Researcher: What is the target, and where does the binder sit?

Modeller: It is a universal stress protein from an Acidimicrobiia bacterium, possibly a single domain of it. The site is an exposed strand edge flanked by helices and loops.

Researcher: The target sequence is MHILIATAGALPASRVADLVATISTEPFHVSVMTVIEVPLSFLDDLDDGEWRPFDDGIDEDTLREKLVRRYVEERGTRLVEPVVAALRTHGIDGRTFLEEGDDAADVIVKVAAEQHVDMIVMGATRPIFDETVWSSVSVKVMQLSTIPLVLVPGVARSFDDVERDERRRVIDEQSV

The starting design, a 74-residue minibinder, is DDDDISIQPILFIDEDGDYEFALFKKENGKISLLAYKRYDKDGNRIDEKDSDNPEFLKEFQEFKKIFKKFLLSR

The two are predicted to dock like this:
Amino acid sequence: MHILIATAGALPASRVADLVATISTEPFHVSVMTVIEVPLSFLDDLDDGEWRPFDDGIDEDTLREKLVRRYVEERGTRLVEPVVAALRTHGIDGRTFLEEGDDAADVIVKVAAEQHVDMIVMGATRPIFDETVWSSVSVKVMQLSTIPLVLVPGVARSFDDVERDERRRVIDEQSV
Amino acid sequence: DDDDISIQPILFIDEDGDYEFALFKKENGKISLLAYKRYDKDGNRIDEKDSDNPEFLKEFQEFKKIFKKFLLSR
């Protein structure tokens, strides 16, 4: 069994690792991924030309790709590390995928398909589903893939929790 | 299976340990709930909807196999 854990940094890492550790089918593989959107301001700085005075035969596109990859790896490592560390407390060595893209759901589904993933674990809003669509990354993943999905809502009590409750209320009002 | 109708099993597990196993239908770009079973953190059934659906029963049996240790720890 191959499990893919997708995190944007707010996934409850200990609870997800505890759950994944309860799955005991052999062979057992875990991958941890995130999706980094590279800011337009970073891309604009690369295009300003200060990076180019030493471009002795190095393709400009190749240099840009290397700098973007470094950005993605630096940011992505920080986002996956809580999950990777929590998995290690259970003796699980999670393989990491630090992806670049502007649509997290498309990238998650692509990685899951390419890696022949059997199950996707993600964060979500509150777990009440009695209606069709909500506008989160997990809903888009559900729309794009039939791979079994485990949703683990975030635990932080904040103003975002209030906004989640309002979004749920709106979804309920749209039901007929 | 090549039509625009498919099913999607989803497991929800909240911060309190309550969980819901749900089956959704995807049809012509619309997602609708077919069935669910909901449990508290101790494994007591809280609620259910259309859980005698044959497709739900099949998917729920697969869920129970995969999550056997999780269910037994309740």

How do they meet?

Modeller: The binder's first strand pairs with the target strand carrying Leu149 and Leu151, while its helix lies against the target's Leu19, Thr22, Ile23 and Met119. All structures and binding effects here come from computation rather than measurement. Edits are always in the binder, and each design is compared with the reference, the best so far.

Researcher: What about leucine 11 to phenylalanine with phenylalanine 67 to alanine?

Modeller: The pair is predicted to impair binding severely, and no reliable complex emerges. In the reference, Leu11 sits in the paired strand against the target's Val150, and the helix residue Phe67 covers the target's Leu19, Ile23 and Met119. Alanine would probably leave that hydrophobic patch unfilled, though the two edits cannot be separated here.

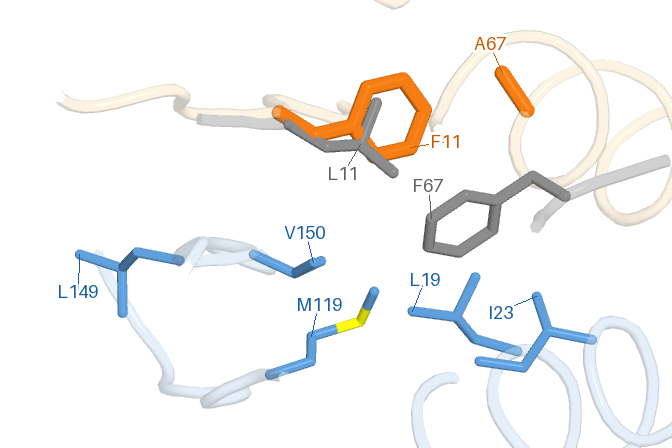
Leucine 11 to phenylalanine and phenylalanine 67 to alanine near the target's Leu19, Ile23, Met119 and Val150, with old side chains gray, new ones orange and target residues blue. In every panel, a dashed line is a polar contact in that particular model; the text counts only contacts that most of the models share.

Researcher: And serine 6 to leucine, lysine 26 to glutamine and isoleucine 31 to threonine?

Modeller: These are expected to hurt. Leu6 gains fuller contact with the target's Thr146. However, on the second strand, Lys26 hydrogen-bonds to the target backbone at Met142 and Ser145, and glutamine reaches only Met142. On the third strand, Thr31 keeps the target's Met142 but loses Gln143, so a smaller, more polar side chain may cover that helix less well.

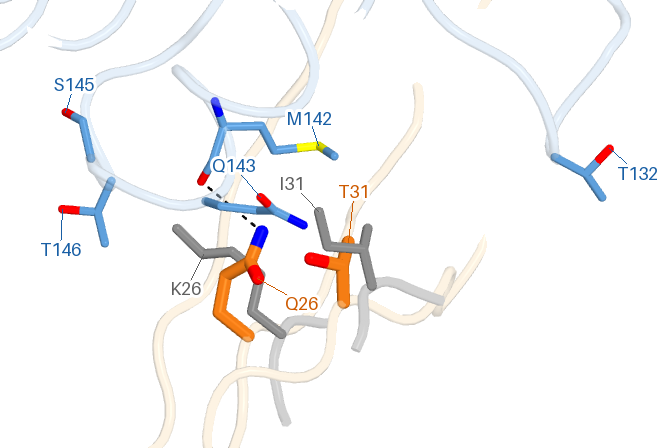
Lysine 26 to glutamine and isoleucine 31 to threonine beside the target's Met142, Gln143 and Ser145.

Researcher: How about lysine 26 to arginine and phenylalanine 70 to isoleucine?

Modeller: Together they are predicted to diminish binding. Arg26 trades the hydrogen bond to the target's Ser145 for one to Gln143, and in the helix Ile70 touches the target's Leu19 just as phenylalanine does. The contacts offer no clear explanation.

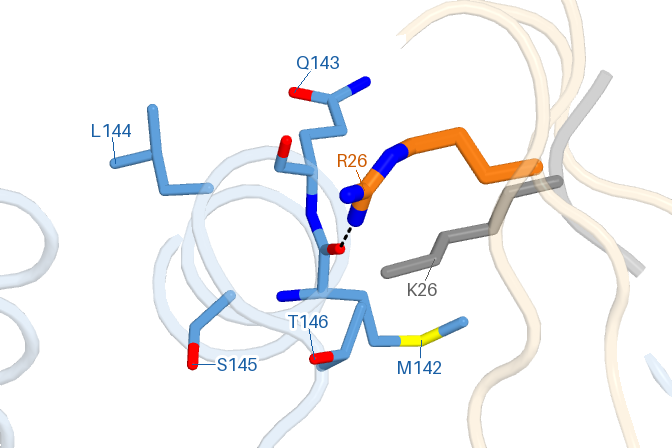
Lysine 26 to arginine near the target's Met142, Gln143 and Ser145.

Researcher: What happens with phenylalanine 12 to glutamate and lysine 26 to valine?

Modeller: This design is predicted to improve binding and becomes the reference. On the first strand, Phe12 touches the target's Phe129 and Leu151, whereas glutamate lies along Leu151 and Pro153. Val26 only grazes the target's Met142 and Gln143, but the binder's Gly29 backbone gains a hydrogen bond to Gln143. The lysine's hydrogen bonds thus appear dispensable, though either edit could account for the gain.

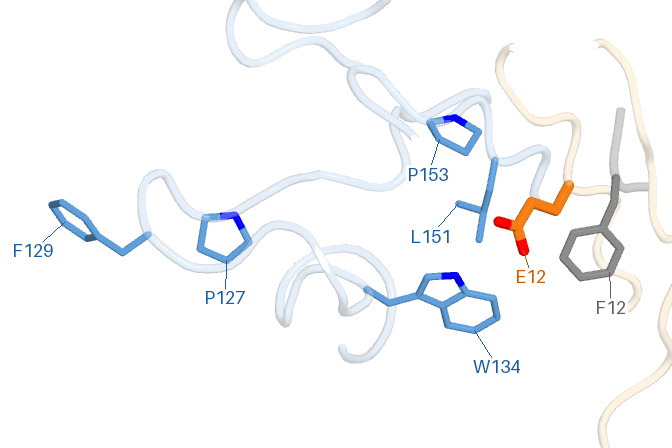
Phenylalanine 12 to glutamate among the target's Phe129, Leu151 and Pro153.

Researcher: What of glutamine 8 to leucine with proline 9 to leucine?

Modeller: They are expected to hurt badly, leaving the binder with no dependable placement. In the reference, Gln8 touches the target's Met142 and Thr146 and hydrogen-bonds to the Ile147 backbone, which a leucine side chain cannot do. Pro9 rests on the target's Pro148 and pairs with Leu149, and its rigid ring may help shape the strand.

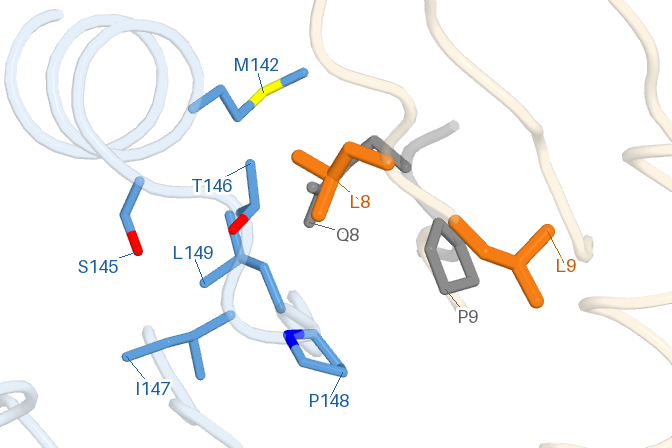
Glutamine 8 to leucine and proline 9 to leucine by the target's Thr146, Ile147, Pro148 and Leu149.

Researcher: And glutamate 15 to isoleucine, lysine 69 to phenylalanine and phenylalanine 70 to leucine?

Modeller: This set is predicted to diminish binding sharply, and the complex becomes too uncertain to read. In the reference, the loop residue Glu15 brushes the target's Arg15, while Lys69 and Phe70 meet its Thr22 and Leu19. Swapping two charged side chains for hydrophobic ones may be costly at these margins, as may losing the ring at 70.

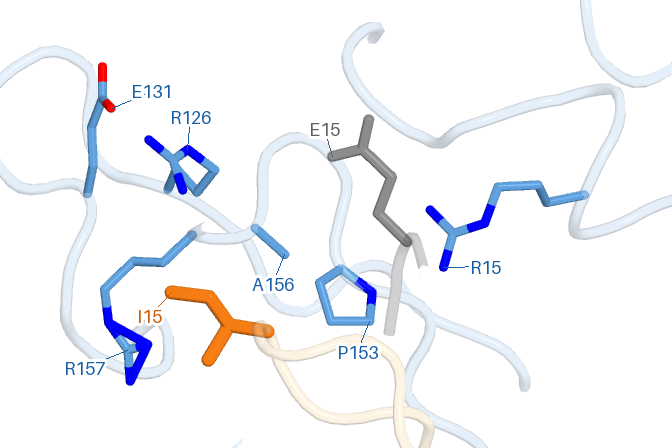
Glutamate 15 to isoleucine near the target's Arg15 and Pro153, with the variant laid onto the earlier design's pose.

Researcher: How does leucine 11 to phenylalanine fare with aspartate 14 to glutamine and phenylalanine 67 to tyrosine?

Modeller: The combination is predicted to impair binding greatly. Phe11 preserves the strand pairing, but Gln14 touches the target's Pro127 and loses the backbone hydrogen bond that Asp14 makes to the target's Arg15. Tyr67 leaves the target's Leu19 for Val150, and the binder's Ile66 comes away from Met119. The added hydroxyl may be ill suited to such a nonpolar patch.

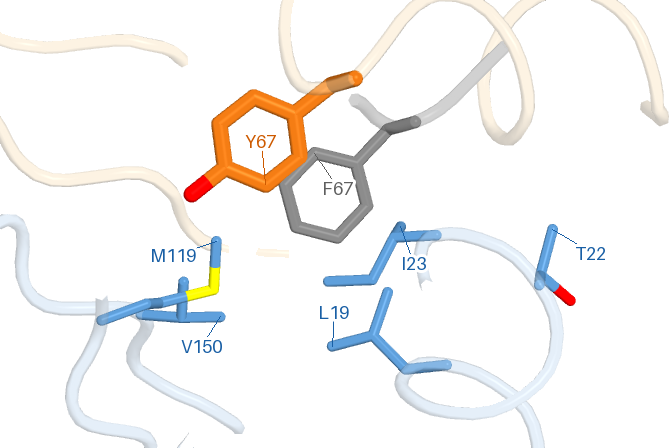
Phenylalanine 67 to tyrosine among the target's Leu19, Ile23, Met119 and Val150.

Researcher: What about isoleucine 10 to valine, leucine 11 to phenylalanine and phenylalanine 70 to tyrosine?

Modeller: These are expected to help, and all three carry into the new reference. Val10 keeps the target's Met142 and Leu151 while giving up Leu149, and Phe11 retains the pairing and the Val150 contact. Tyr70 extends from the target's Leu19 to Thr22, where a hydroxyl plausibly suits the more polar edge. The binder's Phe67 also gains Val150, and its Glu20 reaches Phe129. Since Phe11 is tolerated here, its companion edits look the likelier cause of the earlier losses.

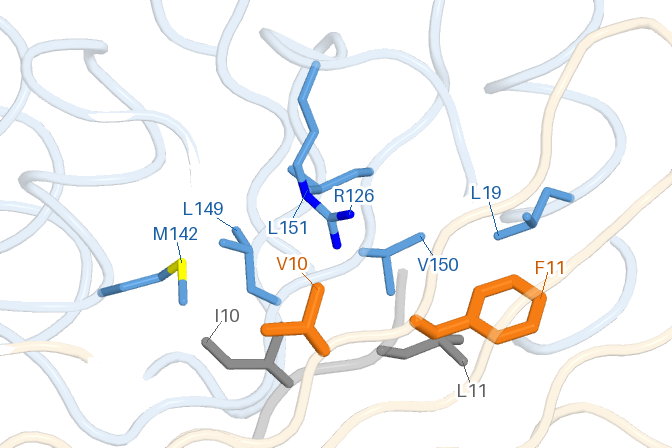
Leucine 11 to phenylalanine and isoleucine 10 to valine against the target's Met142, Leu149, Val150 and Leu151.

Researcher: And arginine 38 to tyrosine, isoleucine 66 to valine and phenylalanine 67 to methionine?

Modeller: Those edits are predicted to impair binding. On the third strand, Tyr38 only skims the target's Phe129, which arginine lies against. Val66 and Met67 both lose the target's Met119, and Met67 loses Val150 too, suggesting that this patch needs more bulk. A salt bridge from the binder's Glu12 to the target's Arg126 also disappears.

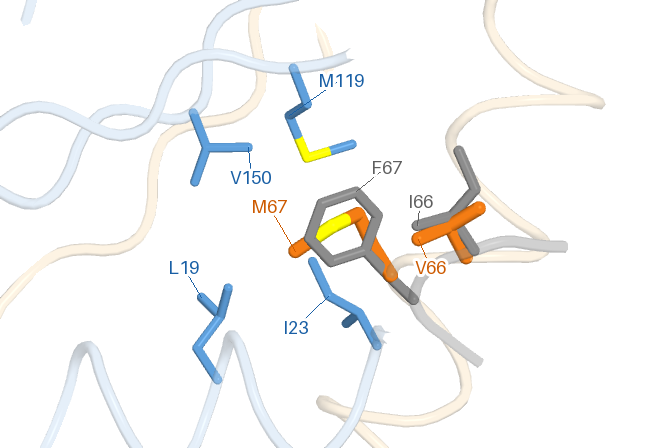
Phenylalanine 67 to methionine and isoleucine 66 to valine facing the target's Leu19, Ile23, Met119 and Val150.

Researcher: What comes of proline 9 to isoleucine, tyrosine 19 to phenylalanine and glutamate 20 to asparagine?

Modeller: They are expected to hurt considerably. Ile9 still pairs with the target's Leu149 but no longer rests on Pro148. On the second strand, Phe19 loses the tyrosine's faint contact with the target's Ile128 and Phe129, while Asn20 stays on Phe129. The binder's Glu12 shifts from Arg126 to Pro127 and Ile128, and its Phe67 loses Val150. The missing proline ring is one plausible cause.

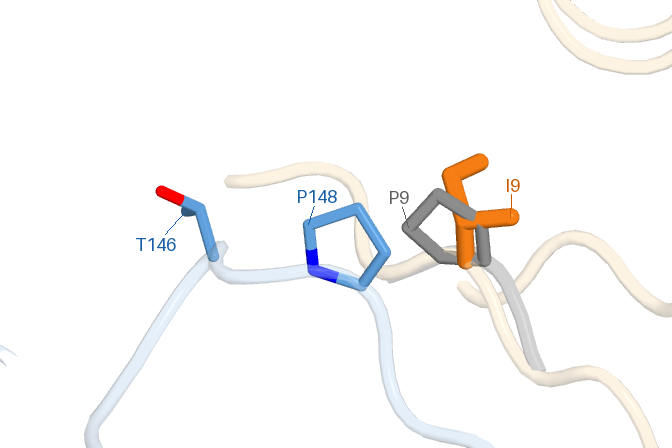
Proline 9 to isoleucine beside the target's Thr146 and Pro148.

Researcher: How about serine 6 to threonine, proline 9 to phenylalanine and arginine 38 to leucine?

Modeller: A steep drop in binding is predicted, with no trustworthy arrangement of the chains. Ser6 has only glancing contact with the target's Thr146 to lose. Replacing Pro9 and Arg38, which meet the target's Pro148 and Phe129, seems more likely to matter.

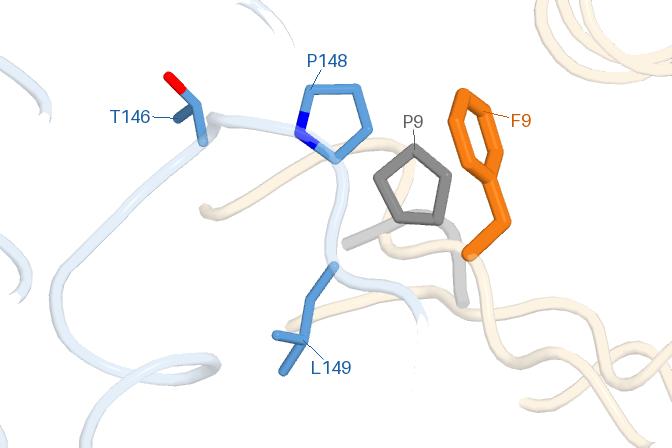
Proline 9 to phenylalanine near the target's Thr146, Pro148 and Leu149.

Researcher: And isoleucine 7 to glutamate with glutamate 15 to tryptophan?

Modeller: This pair is predicted to diminish binding heavily, and the binder finds no convincing position. In the reference, Ile7 hardly reaches the target's Thr146, and Glu15 touches its Val155. Such modest contacts do not explain the loss, though glutamate might weaken the binder's strand or tryptophan crowd its loop.

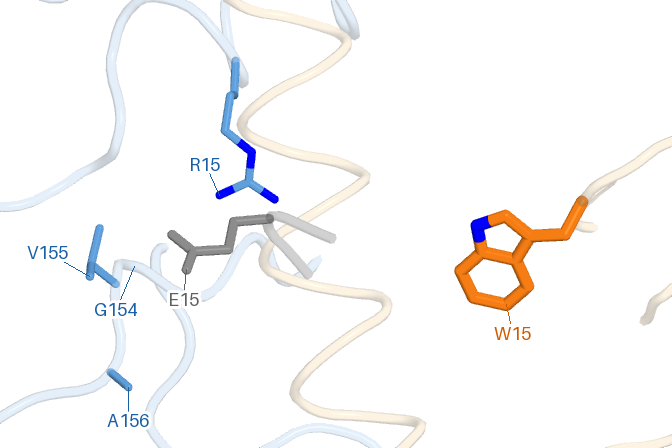
Glutamate 15 to tryptophan near the target's Arg15 and Val155, with the variant laid onto the earlier design's pose.

Researcher: What about glutamate 20 to serine and isoleucine 46 to threonine?

Modeller: The two are predicted to boost binding, so this design becomes the reference. Ser20 still touches the target's Phe129, while Thr46, on the fourth strand, lets go of it. The binder's Glu12 exchanges its Arg126 salt bridge for contact with Pro127 and a hydrogen bond to the Ile128 backbone. Its Asp14 gains the target's Pro153, though its Val10 loses Met142 and its Ile13 loses a bond to Arg15. Smaller side chains may let the target loop settle better, but Glu12 shifts similarly in the design with Ile9, so that shift alone is not enough.

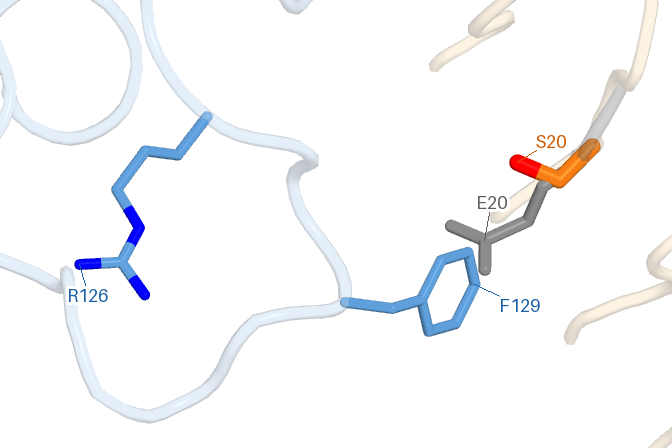
Glutamate 20 to serine near the target's Arg126 and Phe129.

Researcher: How do proline 9 to leucine, alanine 22 to tyrosine and glutamine 61 to aspartate fare?

Modeller: They are expected to hurt severely, and no credible complex forms. In the reference, the second strand's Ala22 just grazes the target's Phe129, and the helix residue Gln61 makes no lasting contact. Removing Pro9 from the target's Pro148 again accompanies a large loss, although never as a lone edit.

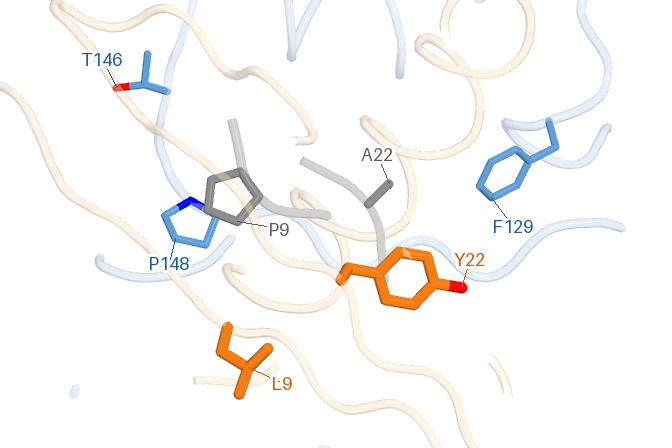
Proline 9 to leucine and alanine 22 to tyrosine with the target's Phe129, Thr146 and Pro148, the variant laid onto the earlier design's pose.

Researcher: And glutamate 12 to lysine, alanine 22 to tyrosine and asparagine 28 to glycine?

Modeller: This design is predicted to impair binding. Lys12 keeps the target's Ile128 and Leu151 but loses Pro127, Pro153 and the hydrogen bond, since lysine cannot accept one from a backbone amide. Neither Tyr22 nor the loop residue Gly28 holds a target contact. The binder shifts, pulling its Asp14 from the target's Arg15 and Pro153, and its Ser20 from Phe129. Charge reversal near the target's Arg126 may contribute.

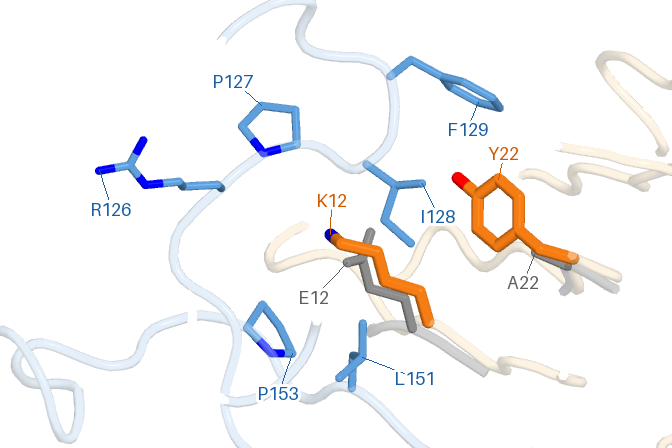
Glutamate 12 to lysine and alanine 22 to tyrosine by the target's Arg126, Pro127, Ile128 and Phe129.

Researcher: Which design is best overall?

Modeller: The one carrying Val10, Phe11, Glu12, Ser20, Val26, Thr46 and Tyr70. It has a confidently modelled interface and is predicted to bind far better than the start.

Its sequence is DDDDISIQPVFEIDEDGDYSFALFKVENGKISLLAYKRYDKDGNRTDEKDSDNPEFLKEFQEFKKIFKKYLLSR

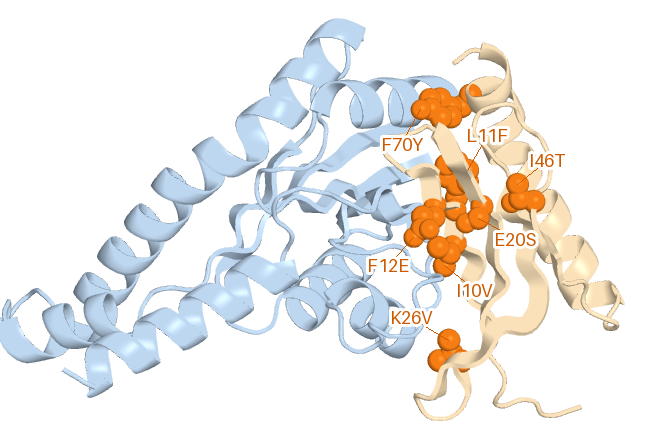
The final complex, with the target pale blue, the binder pale orange and side chains that differ from the start as orange spheres.

Researcher: What does this target want from a binder?

Modeller: The predictions favor a strand paired with the target's Leu149 and Leu151. Along it, they favor Gln8 bonding to the target's Ile147, Pro9 on Pro148, hydrophobic side chains at 10 and 11, Glu12 by the Ile128 loop and Asp14 near Arg15. In the binder's helix, bulky nonpolar Ile66 and Phe67 cover the target patch around Ile23 and Met119, with Tyr70 at its polar edge. The binder's Val26 and Ile31 meet the target's Gln143, while its small Ser20 and long Arg38 flank Phe129.

Because edits come in groups, individual preferences remain inferences. Still, the predictions argue against replacing Pro9, shrinking Phe67 or making it polar, placing large hydrophobic side chains at 15, or reversing the charge at 12.